User: The target is Phage-Associated Protein.

Target sequence: MNQLVSAVEVAKLLLSYDPEREYFSDNKLISVEEDEVEPTQGNFRINKMLHICQMLHYAKYREPLFFEDLRAYKRGAIVYPIYKGFFNLYRQMLKPEEIQLNPKKKSFISKIYHYFKNYQNEQLEIFSHDDISWKQTWQRENDDDRMIINEENKKFYRDLLSHIVREVEFYQDAPIMNIN

Starting binder: DDDDDDLFFIYEILQDDSLTPDAKLFFILQVLVKMLFRKIFKILKKLFKQVKDDDDMSDEEKKAMKAKIKELIEESSDIENKETIALFKLANQ

All structures and effects on binding here are computed predictions, not measurements.

The first round is F9D, in the binder's first helix, where F9 rests against the target's F87. Is binding impaired?

Advisor: Not at all; it is predicted to be enhanced, and this variant becomes the reference. D9 still touches F87, though binder E12 loses its hydrogen bond to target N88. Aspartate may suit the polar surroundings, but the contacts don't explain the gain.

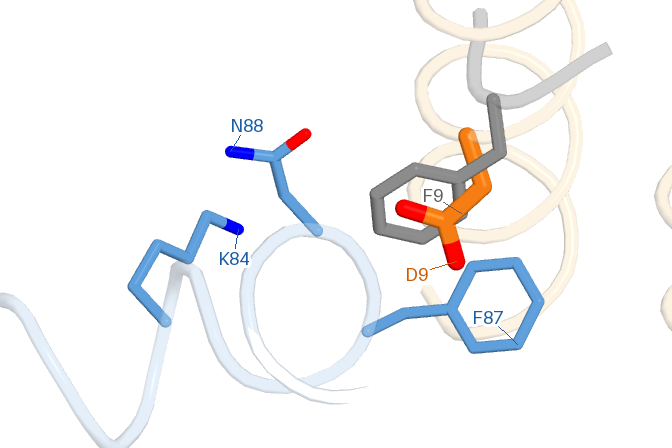
F9D beside target K84, F87 and N88, with the old side chain gray, the new one orange and target residues blue. In every panel, a dashed line is a polar contact in that particular model; a bond that most other predictions lack is treated as absent in the text.

User: In helix 2, Q30 hydrogen-bonds to target D26 and Y90 and lies against F87. Is Q30A worse at binding than the reference?

Advisor: Yes, it is predicted to be worse. Alanine makes no lasting contact, and the binder shifts, probably because a methyl group cannot reach glutamine's partners.

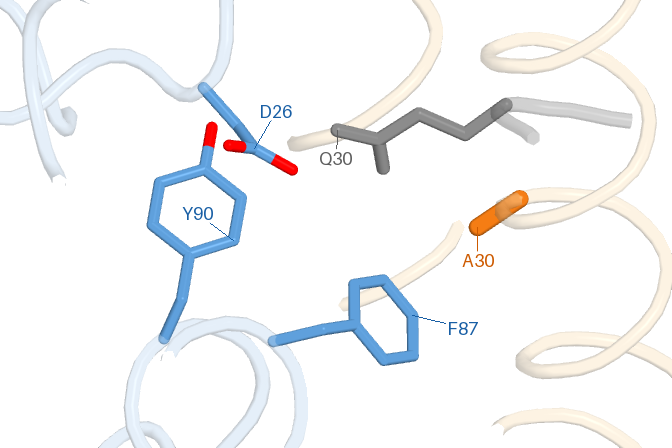
Q30A with target D26, F87 and Y90.

User: Is Q30D, replacing that same glutamine, harmful or helpful?

Advisor: Very harmful, apparently: the prediction finds no reliable binding arrangement. Aspartate is shorter and may be repelled by target D26.

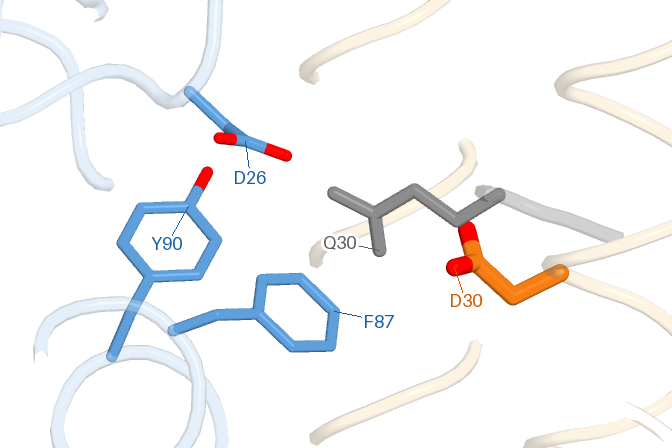
Q30D near target D26, F87 and Y90.

User: In helix 3, N81 touches the target's N27. How does N81D change affinity?

Advisor: It is expected to lower it. D81 keeps the contact and even adds a hydrogen bond to that residue. The added charge may be unwelcome, but the contacts leave the loss unexplained.

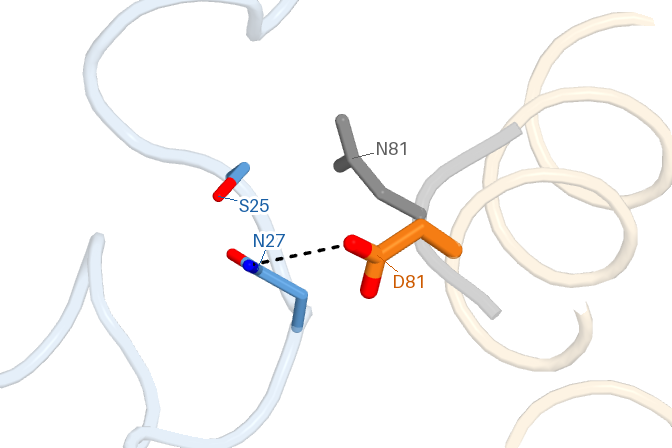
N81D with target S25 and N27.

User: V31, in helix 2, sits against target F87. Classify V31K: enhancing, neutral or detrimental?

Advisor: Strongly detrimental in the prediction, with no dependable placement of the binder. A long, charged lysine probably fits poorly where compact valine meets an aromatic ring.

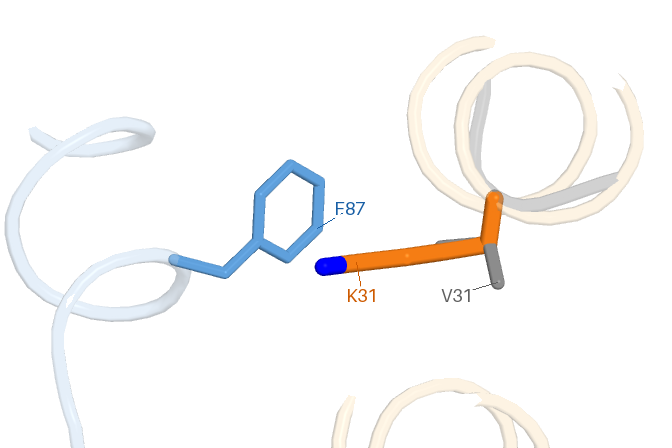
V31K laid onto the reference's pose, beside target F87.

User: I73, in helix 3, contacts target I30. Tell me whether I73W gains or loses affinity.

Advisor: It loses predicted affinity. Tryptophan spreads over target I30, S31 and V32 and hydrogen-bonds to the I30 backbone, while binder K45 loses its bond to the S31 backbone. The bulky ring may disturb its neighbors more than its extra contacts repay.

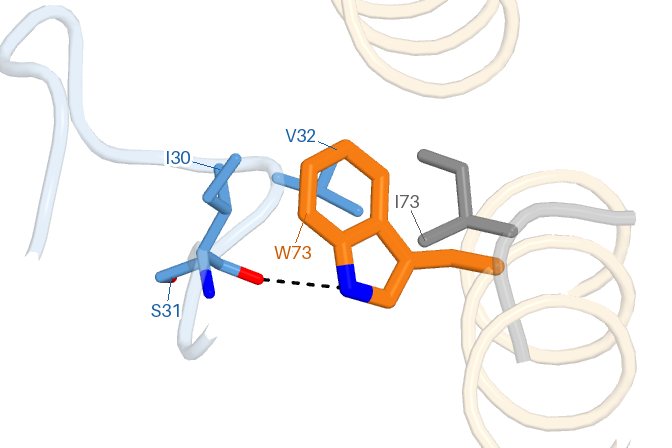
I73W against target I30, S31 and V32.

User: Back to Q30, which touches target D26, F87 and Y90. Does Q30R impair binding?

Advisor: Yes, it is predicted to be severely impaired, and no convincing complex forms. Arginine could in principle pair with D26, but may be too large here.

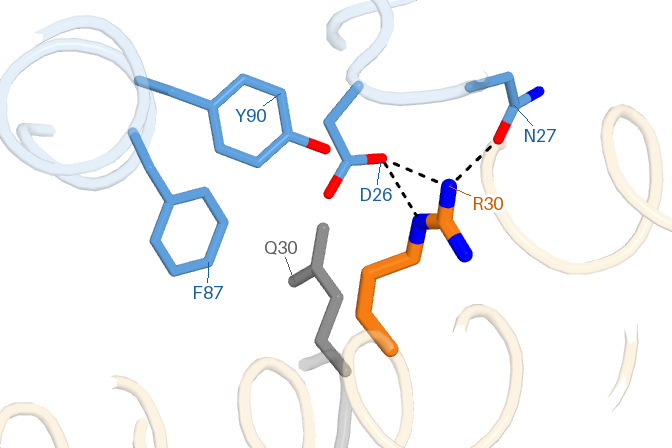
Q30R with target D26, N27, F87 and Y90.

User: K52, in helix 2, forms a salt bridge with target E33. Is K52S a worse binder than the reference?

Advisor: No, it is predicted to be about equivalent, and K52 stays. Serine has no consistent partner, suggesting that this bridge contributes little.

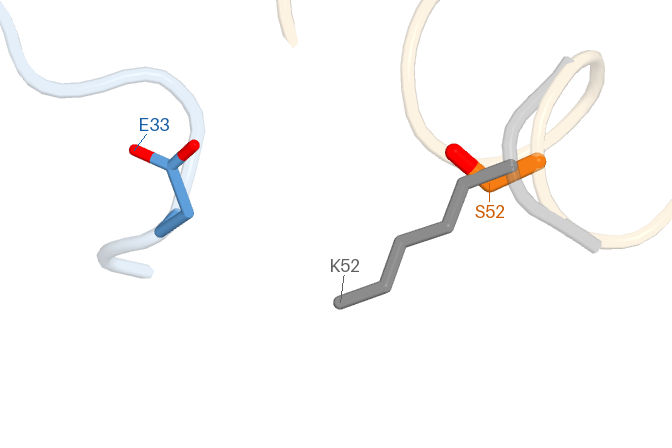
K52S near target E33.

User: Next, Q30K replaces the glutamine beside target D26, F87 and Y90. Harmful or helpful?

Advisor: Very harmful, by the prediction, again without a trustworthy pose. With alanine, aspartate, arginine and lysine all faring worse, the site seems to prefer a neutral side chain of glutamine's length.

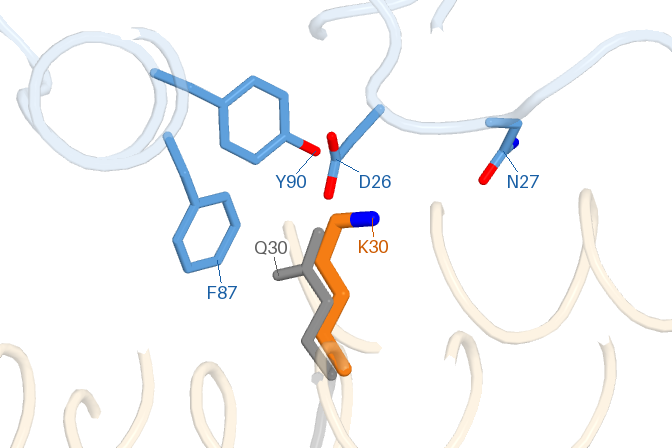
Q30K among target D26, N27, F87 and Y90.

User: F88, in helix 3, nestles against target R21, Y90 and M93. What does F88I do to affinity?

Advisor: It probably lowers it in the modelled complex. I88 touches target Y90, R91 and M93 but not R21. The binder shifts, and its D16 loses a salt bridge to R91. The broad ring may hold the binder in register better than a branched side chain can.

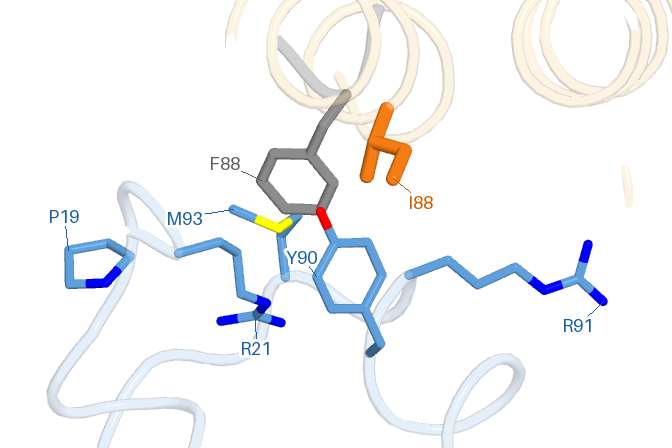
F88I with target R21, Y90, R91 and M93.

User: F27, in helix 2, leans on target R91. Would you class F27N as enhancing, neutral or detrimental?

Advisor: Strongly enhancing, as predicted, so the new reference carries F9D and F27N. The asparagine still touches R91, but the binder repositions. Its K45 gains a salt bridge to target E38, and its F48 meets target D35 and E36. Binder R38 no longer sits close to the similarly charged target K28, while Q30 gives up its hydrogen bond to target Y90. The smaller polar residue may permit a better overall fit.

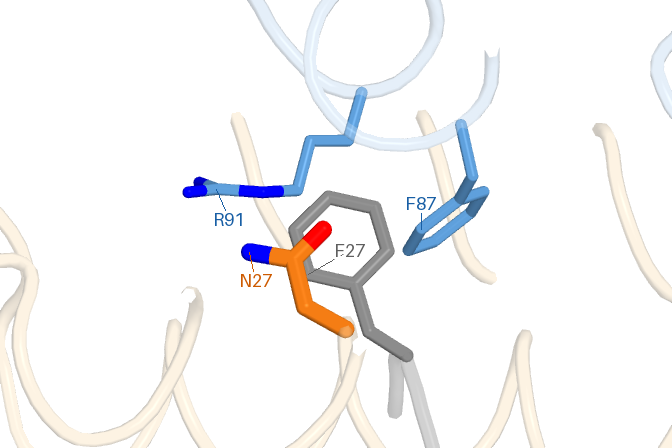
F27N beside target F87 and R91.

User: In this reference, F41 in helix 2 has no persistent target contact. Does F41I gain or lose affinity?

Advisor: It is computed to lose affinity. I41 only grazes target K28, and binder K45 and F48 lose their new contacts with target E38, D35 and E36. The phenylalanine may support that arrangement indirectly.

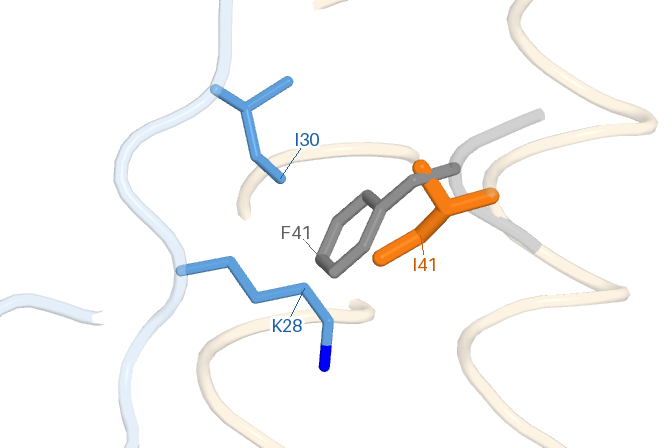
F41I near target K28 and I30.

User: F88 now contacts target R21, Y90, R91 and M93. Is binding impaired by F88V?

Advisor: Yes, the predicted loss is large. Valine keeps only R91 and M93, the binder moves, and its first helix loses contacts with target K84, F87 and R91. As with isoleucine, a smaller side chain seems unable to fill the ring's place.

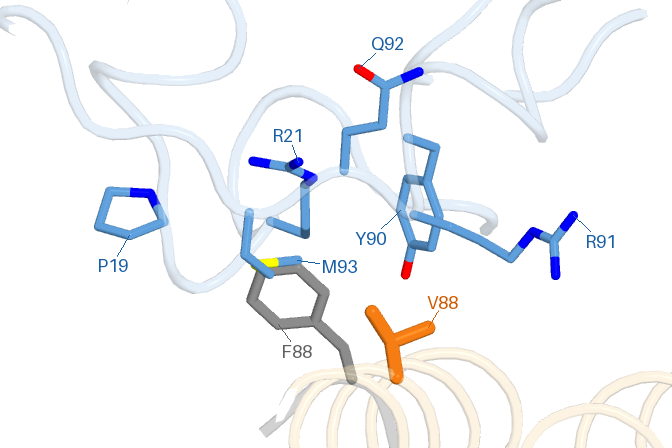
F88V with target R21, Y90, R91 and M93.

User: Nearby in helix 3, I85 rests on target R21. Does I85L bind worse than the reference?

Advisor: Yes, according to the prediction. Leucine merely brushes target E20 and R21, and binder N92 loses its hydrogen bond to the target's R91 backbone. Both side chains are hydrophobic and equal in size, so branching probably matters.

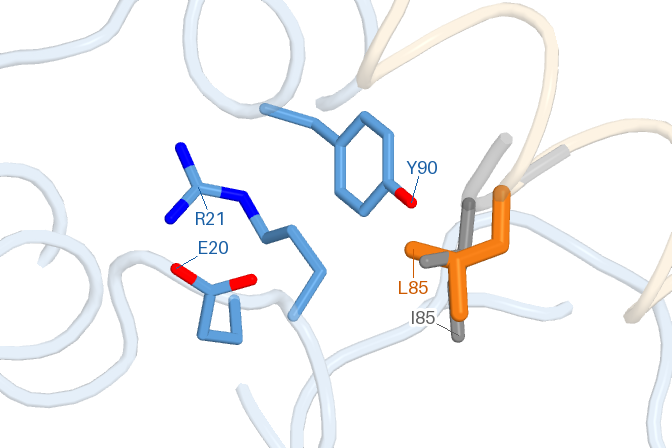
I85L near target E20, R21 and Y90.

User: D4, in helix 1, has no stable contact with the target. Is D4E harmful or helpful?

Advisor: Neither, apparently; predicted binding is about the same, and D4 stays. Glutamate keeps the charge and likewise finds no partner, which plausibly explains the tolerance.

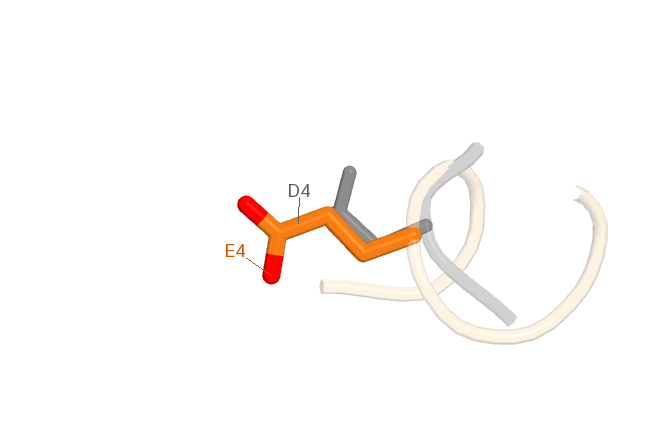
D4E, with no target residue close enough to draw.

User: At the end of helix 3, N92 hydrogen-bonds to the target's R91 backbone and touches M93. How does N92I change affinity?

Advisor: It is predicted to lower it sharply. Isoleucine still meets M93, but its side chain cannot hydrogen-bond. The binder shifts, and its K45 and F48 lose target E38, D35 and E36. The asparagine's bond probably helps fix the whole orientation.

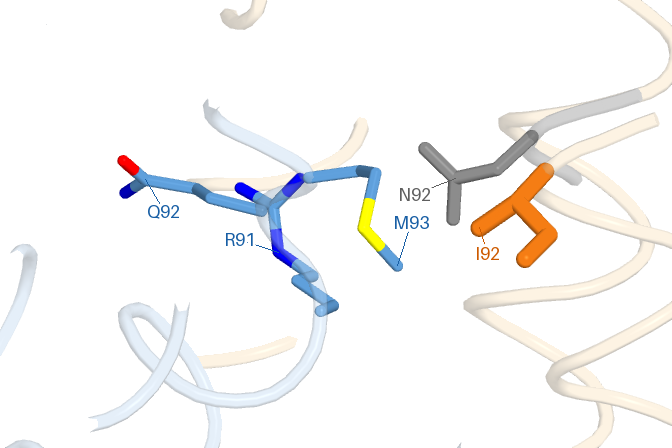
N92I beside target R91, Q92 and M93.

User: Which design is best overall?

Advisor: The one carrying F9D and F27N, predicted to bind far better than the start, with a confidently modelled interface.

Final binder: DDDDDDLFDIYEILQDDSLTPDAKLFNILQVLVKMLFRKIFKILKKLFKQVKDDDDMSDEEKKAMKAKIKELIEESSDIENKETIALFKLANQ

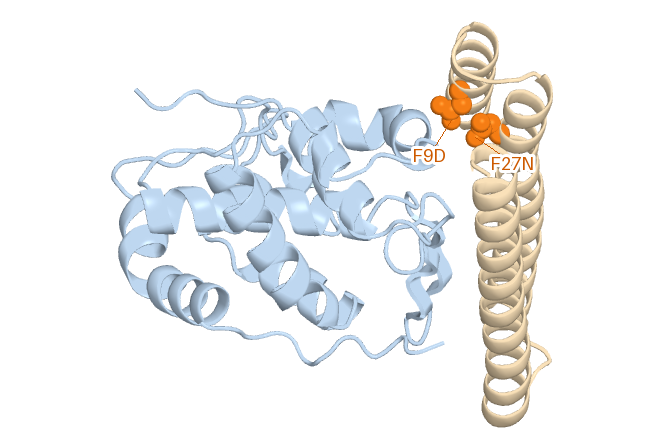
The final complex, with the target pale blue, the binder pale orange and the changed side chains as orange spheres.

User: What does this target want from a binder?

Advisor: The predictions favor a close fit around the target's F87, Y90, R91 and M93. On the binder, that means an aromatic ring at 88, compact hydrophobic V31, neutral Q30, and N92 to bond with the target backbone. At 9 and 27, aspartate and asparagine are favored over phenylalanine.

Further along the interface, the predictions prefer I85 against target R21, I73 against target I30 and V37, and neutral N81 bonding to target N27. Binder F41 seems worth keeping despite lacking steady contact, perhaps because it helps K45 and F48 engage the target's acidic stretch from D35 to E38. Binder D5, D16, K66 and K89 also form salt bridges with target K84, R91, D35 and E20, respectively, though no round tests them directly. Positions 4 and 52 tolerate the replacements tried.

The predictions argue against charge at binder positions 30, 31 and 81, shrinking 30 or 88, adding bulk at 73, and trading the hydrogen bond at 92 for a purely hydrophobic contact.